Scientist: The target is a DUF2116 family Zn-ribbon domain-containing protein from Pedobacter, possibly just one domain of it.

Target sequence: MINSITDIPKECRNCGEKNIFGRSDKKFCNDACRIDHNNKLKMEKRGDYPEFVKHITKILTSNYQVLRKLNRNAKTIVSEQQLTDLGFNFHYITSYLTIQKGDVYHFCFDQGYLKIKDNQVLLVAQPEQIKT

Starting 94-residue minibinder: NPADAGLPPEEQARRQRIRQLRRQLFEVENDLVIKESEQGTNRDEGEALLAELGYGNQPLRRRIRRIDRRLQRAMRRLNRRARELRRQLREAEQ

The predicted pose of the binder on its target:
């Protein structure tokens, strides 16, 4: 029964067909149109890069989120196990900073880390690592 | 610094000072967490040795306490330095 809903069908944002009825915020005919539309938006945003670029970009984003989640006080010591348990991948970074005493801080964007002894890791943040 | 190109000399100097202060503060704050890690190591290794050699080992207890107090003094000095750097940075950024 469609008594209280508008009878004017809404246009699907992917295919353009006017077959979406009612006041629902439904924007697509079906899941296939939704998925196709979302894939087109991803391609337009990224410029249709190879799959390994997309994969590594996701790893860098995940690493950033892990560091930010654990780094509650601008500088936090955690175990390497805590990072590994959250899926942190030590192979991918966006930049590094070598300080005068030789320590090398690794950064995913502005969130970084320094490995120290006893399997501990100092988490830091350094906005200057983002150079735009 | 390329970001400063074309700015008046006094503005270039101000921005350079801000970058220098931020770098100094970064080092001090990181040194603090390193000292805290050293303090934890001293306490953990000290406890393990006391458990092995006996909690009545007064020379060992004194050594653990002496190192802990030395680390506390270093951390107090670093905290004072960090506070001063933060003050100078606030003034330079105004």
């Amino acid at each position: 029964m469609i008594n209280s809903i508008t009878d004017i069908p809404k246009e699907c944002r992917n295919c353009g067909e006017k077959n979406i009825f009612g006041r629902s915020d439904k924007k697509f005919c079906n899941d296939a149109c939704r998925i196709d539309h979302n894939n087109k938006l991803k391609m337009e945003k990224r410029g249709d890069y190879p799959e390994f670029v997309k994969h590594i970009t996701k790893i860098l984003t995940s690493n950033y989120q892990v560091l930010r989640k654990l780094n509650r006080n601008a500088k936090t010591i955690v175990s390497e196990q805590q990072l590994t348990d959250l899926g942190f991948n030590f192979h991918y970074i966006t930049s590094y900073l070598t300080i005068q005493k030789g320590d090398v801080y690794h950064f995913c964007f502005d969130q970084g880390y320094l490995k120290i002894k006893d399997n501990q890791v100092l988490l830091v943040a350094q906005p200057e690592q983002i150079k735009t | 610094n390329p970001a400063d190109a074309g700015l008046p000399p006094e503005e270039q100097a101000r921005r350079q000072r801000i970058r220098q202060l931020r770098r100094q503060l970064f080092e001090v704050e990181n040194d603090l967490v390193i000292k805290e890690s050293e303090q934890g190591t001293n306490r953990d290794e000290g406890e393990a040795l006391l458990a092995e050699l006996g909690y009545g080992n007064q020379p060992l207890r004194r050594r653990i306490r002496r190192i802990d107090r030395r680390l506390q003094r270093a951390m107090r000095r670093l905290n004072r330095r960090a506070r001063e750097l933060r003050r100078q940075l606030r003034e330079a950024e105004q």

What is the site like?

Colleague: It consists mostly of strands, mixing hydrophobic side chains with charged and polar ones. Every structure and binding effect we discuss is a computational prediction, not a measurement. Each step alters the template, the best binder so far. The starting one has no reliable pose, so its residues' contacts are unknown.

Scientist: With tryptophan in place of both Glu29 and Asn30, in the binder's first helix, would predicted binding get stronger?

Colleague: No, it is predicted to weaken. No dependable pose emerges to explain why.

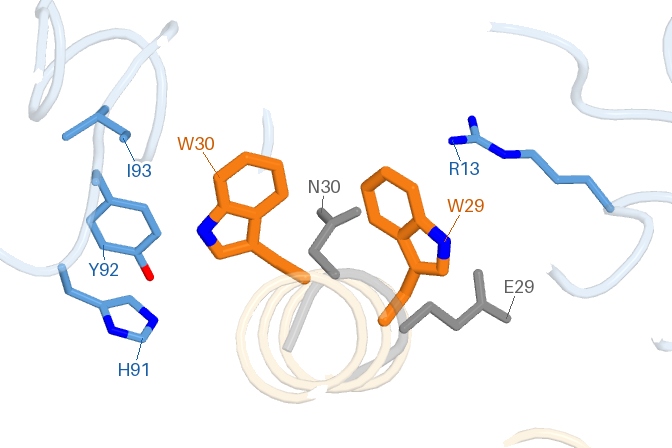
Tryptophan in place of Glu29 and Asn30, with the old binder overlaid on the new pose, near target His91 and Tyr92 (old side chains gray, new ones orange, target residues blue). The close-ups each come from a single predicted structure, whose polar contacts are dashed; the discussion ignores those that don't recur across predictions.

Scientist: Do methionine in place of Arg19 and tyrosine in place of Phe26, in the same helix, weaken the modelled interaction?

Colleague: Yes, it weakens in the model, and the binder's placement stays uncertain.

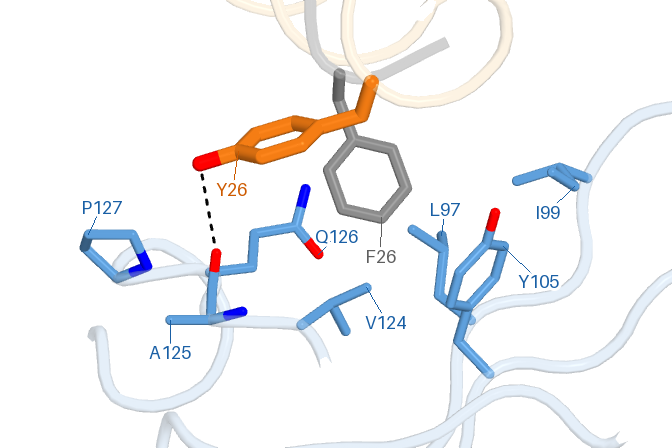
Tyrosine in place of Phe26, near target Leu97, Ile99 and Tyr105.

Scientist: Is a variant with isoleucine in place of Phe26 and glutamate in place of Ile34 a stronger predicted binder?

Colleague: No, it is computed to be weaker. Losing hydrophobic surface could matter, but there is no trustworthy pose to check.

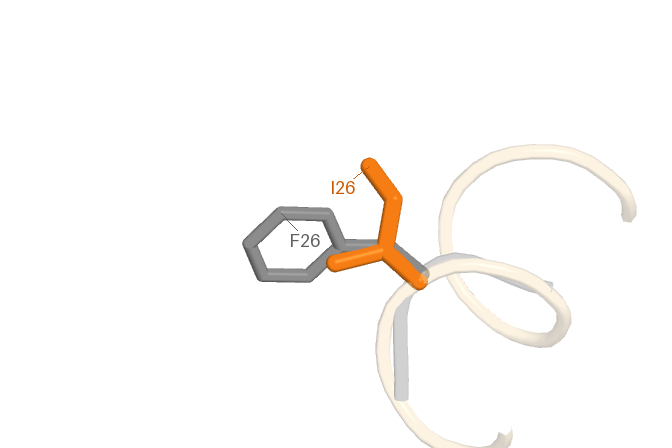
Isoleucine in place of Phe26, with the old binder overlaid on the new pose and no target residue close enough to draw.

Scientist: Would tyrosine in place of Phe26, with serine in place of Asn30, strengthen predicted binding?

Colleague: No, it is expected to weaken instead. Again the contacts are unresolved.

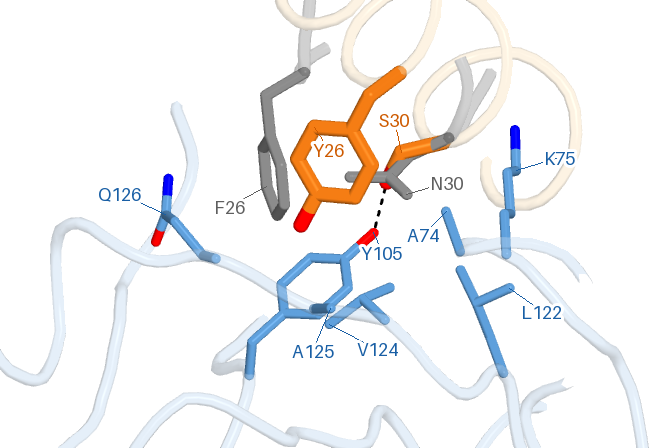
Tyrosine in place of Phe26 and serine in place of Asn30, near target Lys75, Tyr105 and Val124.

Scientist: Does histidine in place of Ser37, further along that helix, weaken the computed interaction?

Colleague: No, the prediction is essentially unaffected, so the template stays. His37 rests against target Ile116 and Lys117, apparently without much benefit.

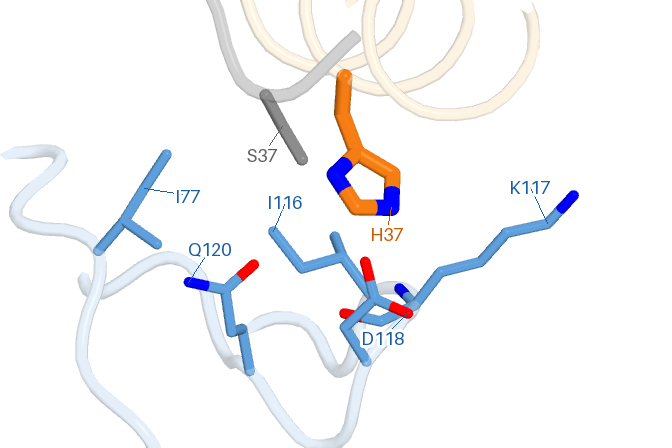
Histidine in place of Ser37, near target Ile116 and Lys117.

Scientist: With tyrosine in place of Val33 and leucine in place of Thr41, is the binder predicted to be stronger?

Colleague: No, equivalent in the model. These greasier first-helix side chains leave the pose unsettled.

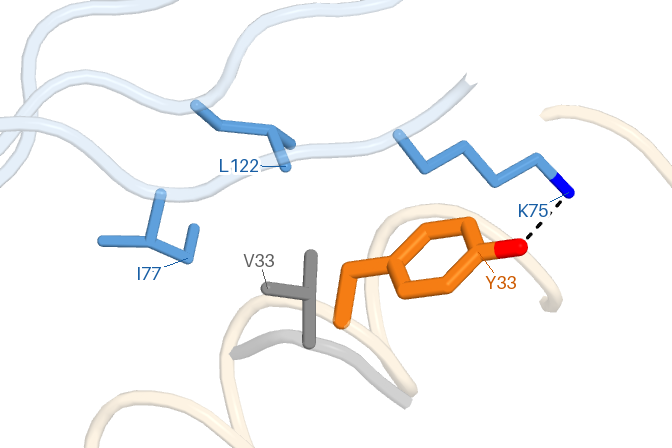
Tyrosine in place of Val33, near target Lys75, Ile77 and Leu122.

Scientist: Would glutamate in place of Asn30, plus histidine in place of Ser37, strengthen modelled binding?

Colleague: No, predicted binding stays about the same, with no clear placement. The starting design remains the template.

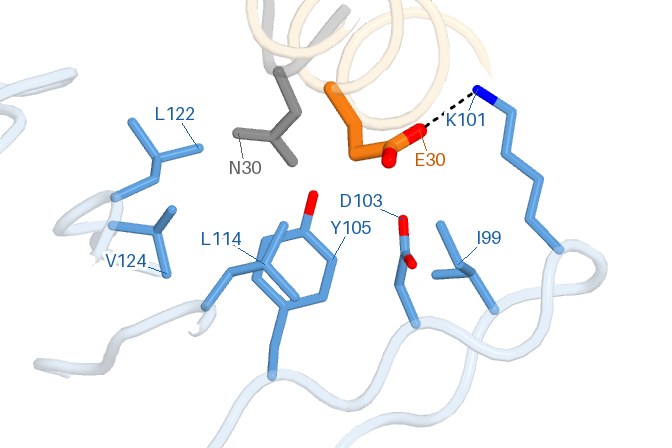
Glutamate in place of Asn30, near target Lys101, Tyr105 and Leu122.

Scientist: Do asparagine in place of Arg23 and leucine in place of Asp31, both in the first helix, weaken the predicted interaction?

Colleague: No, it is predicted to tighten greatly, and both changes enter the template. There is now a defined pose, in which Asn23 grazes target Leu97, Ile99 and Gln126, while Leu31 makes no lasting contact. Removing a long, charged side chain beside hydrophobic residues may help, and leucine favors a helix more than aspartate does, but neither change can be credited alone.

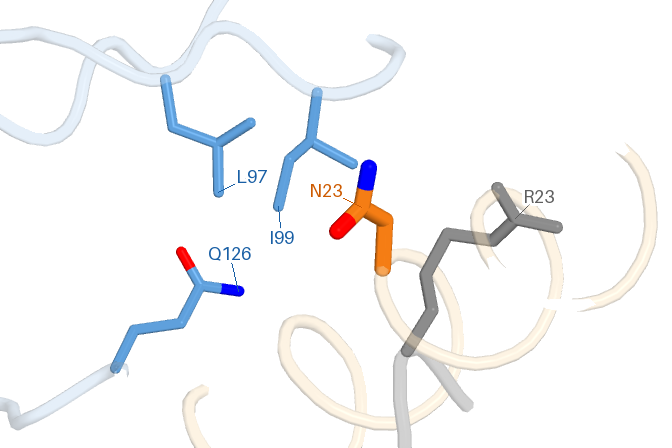
Asparagine in place of Arg23, near target Leu97, Ile99 and Gln126.

Scientist: Binder Phe26 now nestles against target Leu97, Ile99, Tyr105 and Val124, and binder Glu29 brushes target Lys75. Do leucine in place of Phe26 and proline in place of Glu29 give a stronger predicted binder?

Colleague: No, a far weaker one in the model. Leu26 only skims target Gln126, and Pro29 has no stable contact. Binder Glu27 gains packing against target Tyr105, but binder Asn30 loses its hydrogen bond to target Lys75. Leucine probably fills the patch poorly, and proline may distort the helix.

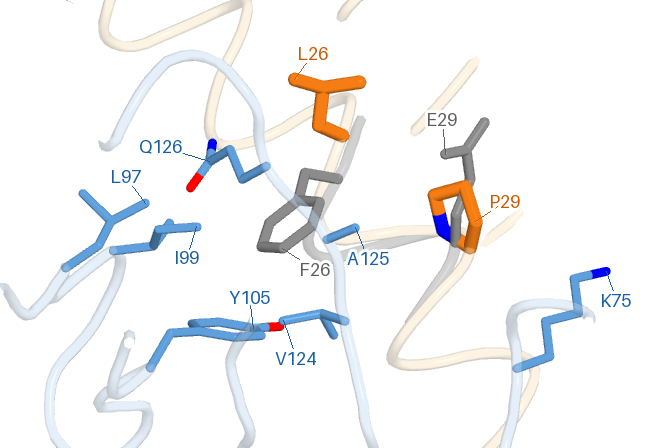
Leucine in place of Phe26 and proline in place of Glu29, near target Lys75, Tyr105 and Gln126.

Scientist: Binder Asn23 has only its glancing contacts, and Ser37 just reaches target Ile77. Would methionine in place of Asn23 and leucine in place of Ser37 strengthen computed binding?

Colleague: No, predicted binding falls sharply. Met23 packs against target Leu97 and Leu37 against target Ile77, yet binder Phe26 loses its packing with target Leu97 and Ile99. The new contacts may come at the ring's expense.

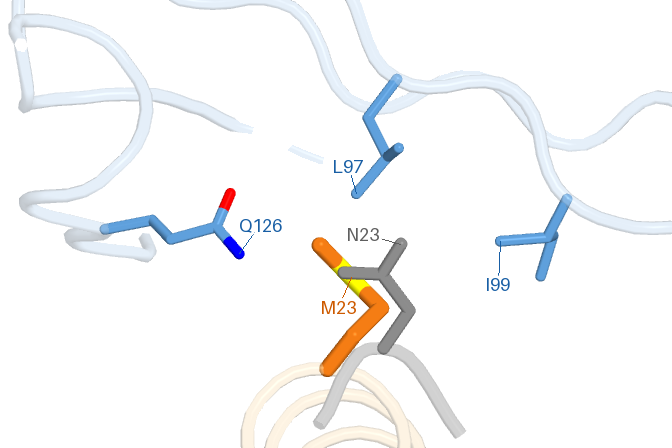
Methionine in place of Asn23, near target Leu97, Ile99 and Gln126.

Scientist: Take glutamate in place of Phe26, on the hydrophobic patch, and tryptophan in place of Glu29, beside target Lys75. Does the modelled interaction weaken?

Colleague: Yes, severely in the model, and the pose becomes unreliable. A charge on that patch is a plausible cause, though tryptophan may contribute.

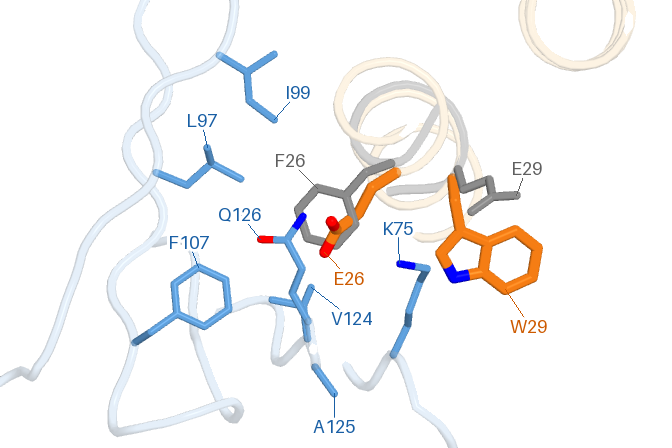
Glutamate in place of Phe26 and tryptophan in place of Glu29, overlaid on the template's pose near target Lys75, Leu97 and Phe107.

Scientist: Binder Ser37 brushes target Ile77, while binder Glu38 packs against target Lys117 and forms a salt bridge with it. Do valine in place of Ser37 and aspartate in place of Glu38 make a stronger predicted binder?

Colleague: No, it is computed to be much weaker, with no dependable pose. Aspartate may be too short for the bridge, and neither new residue favors a helix.

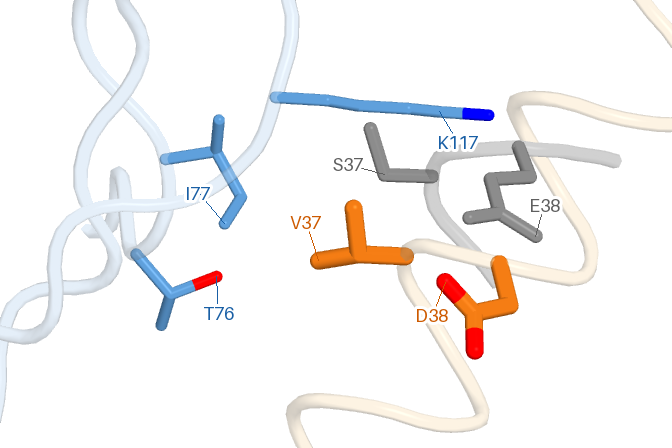
Valine in place of Ser37 and aspartate in place of Glu38, near target Ile77 and Lys117.

Scientist: Binder Phe26 covers the patch, and its neighbor Glu27 leans on target Ile99, close to the like charge of target Asp103. Would asparagine in place of Phe26 and tryptophan in place of Glu27 strengthen predicted binding?

Colleague: No, it is expected to weaken greatly, and the placement turns uncertain. An aromatic ring next door seemingly cannot substitute for Phe26.

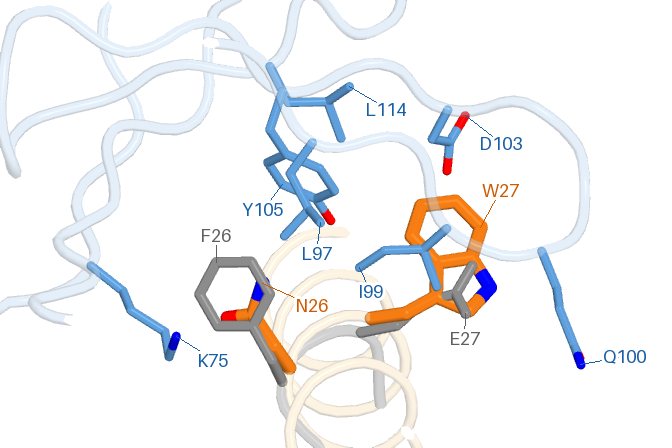
Asparagine in place of Phe26 and tryptophan in place of Glu27, overlaid on the template's pose near target Ile99, Asp103 and Tyr105.

Scientist: Binder Asn23 skims the patch's edge, while Arg43, late in the first helix, has no regular target partner. Do arginine in place of Asn23 and glutamate in place of Arg43 weaken the computed interaction?

Colleague: Yes, it is predicted to weaken. Arg23 lies against target Leu97, Glu43 finds no partner, and binder Phe26 trades target Ile99 for Gln126. As with methionine, a long side chain at 23 may nudge the ring, though Glu43 could also matter.

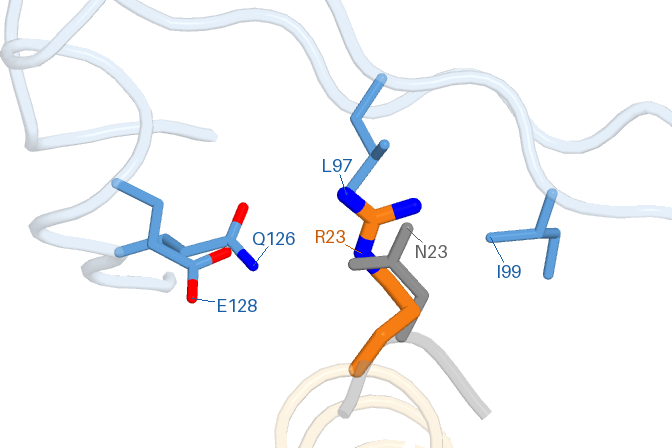
Arginine in place of Asn23, near target Leu97, Ile99 and Gln126.

Scientist: Binder Ser37 still only brushes target Ile77. Is a variant with just histidine in place of Ser37 a stronger predicted binder than this template?

Colleague: Yes, stronger in the model, and it becomes the template. His37 packs against target Ile77 and hydrogen-bonds to target Gln120. Binder Asn23 gains packing with target Leu97 and a hydrogen bond to target Gln126, which binder Phe26 now contacts too. These gains apparently outweigh binder Asn30 losing target Lys75 and Tyr105, and binder Val33 losing target Ile77. The same change is neutral in the starting design, so its benefit probably needs an already seated helix.

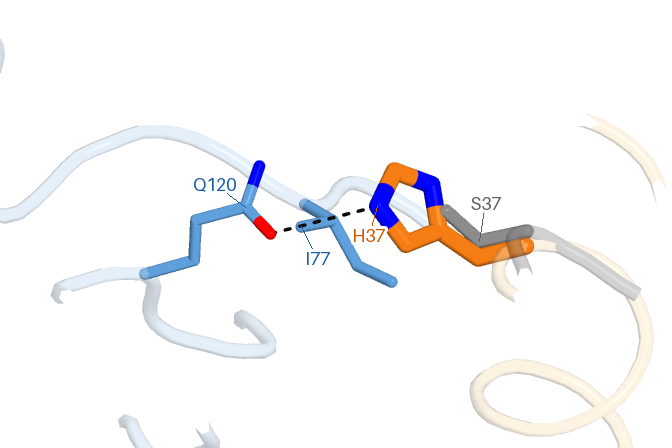
Histidine in place of Ser37, near target Ile77 and Gln120.

Scientist: Binder Glu27 still touches target Ile99 near Asp103, and Glu93, in the binder's second helix, has no persistent contact. Would aspartate in place of Glu27 and arginine in place of Glu93 strengthen modelled binding?

Colleague: Yes, predicted binding gets stronger, and both changes are kept. Asp27 stays against target Ile99 and near Asp103, but adds a salt bridge to target Lys101, plus packing and a hydrogen bond with target Tyr105. Binder Phe26 exchanges target Ile99 for Phe107, while binder Arg22 and Asn30 gain packing with target Glu128 and Tyr105, respectively. Arg93 has no steady partner, so the shorter acid is the likelier cause, though it is not tested alone.

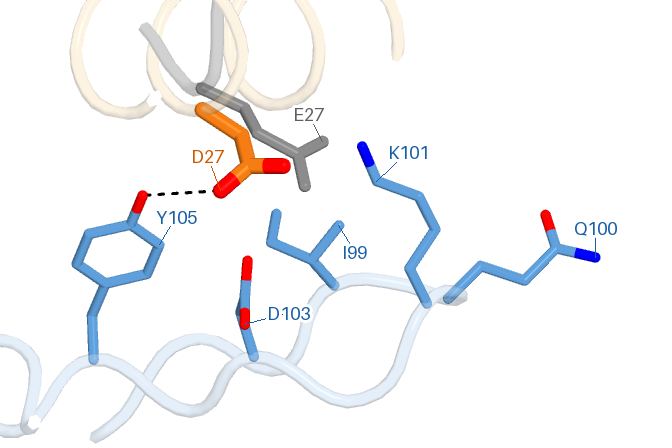
Aspartate in place of Glu27, near target Ile99, Lys101, Asp103 and Tyr105.

Scientist: Binder Glu36 grazes target Lys75, and binder His37 now packs only against target Ile77. Do tyrosine in place of Glu36 and leucine in place of His37 weaken the predicted interaction?

Colleague: Yes, the computed loss is large, and no reliable pose remains. Both variants with Leu37 fare badly, hinting that hydrophobicity is not enough there, but each carries a second change.

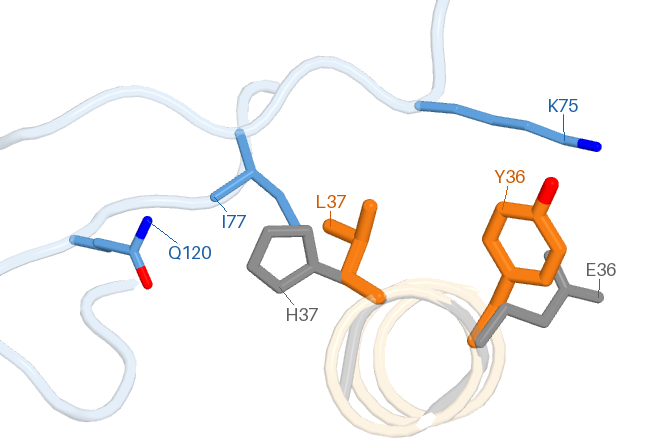
Tyrosine in place of Glu36 and leucine in place of His37, overlaid on the template's pose near target Lys75, Ile77 and Gln120.

Scientist: Which design is best overall?

Colleague: The one carrying Asn23, Asp27, Leu31, His37 and Arg93. It is predicted to bind far better than the start, with a confidently modelled interface.

Final sequence: NPADAGLPPEEQARRQRIRQLRNQLFDVENLLVIKEHEQGTNRDEGEALLAELGYGNQPLRRRIRRIDRRLQRAMRRLNRRARELRRQLREARQ

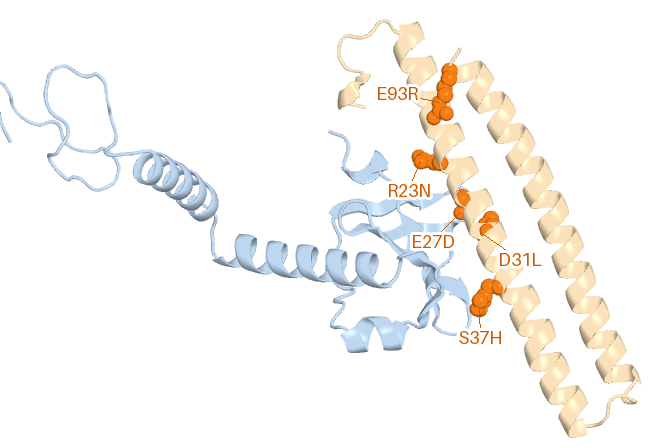
The final complex, with the target pale blue, the binder pale orange and side chains that differ from the start as orange spheres.

Scientist: What does this target want from a binder?

Colleague: The predictions favor one helix lying against its strands, with phenylalanine at binder position 26 on target Leu97, Tyr105, Phe107, Val124 and Gln126. Short polar residues suit the binder positions around it: Asn23 hydrogen-bonds to target Gln126, and Asp27 and Asn30 to target Tyr105. Further along, the binder's hydrophobic Val33 and Ile34 cover target Leu122, and its His37 ring meets target Ile77. Binder Arg22, Asp27 and Glu38 supply opposite charges for target Glu128, Lys101 and Lys117, respectively.

The predictions disfavor replacing binder Phe26, long side chains at 23, proline or tryptophan at 29, leucine or valine at 37, and a shorter acid at 38. Those warnings all come from paired changes, so the blame on any single residue remains an inference.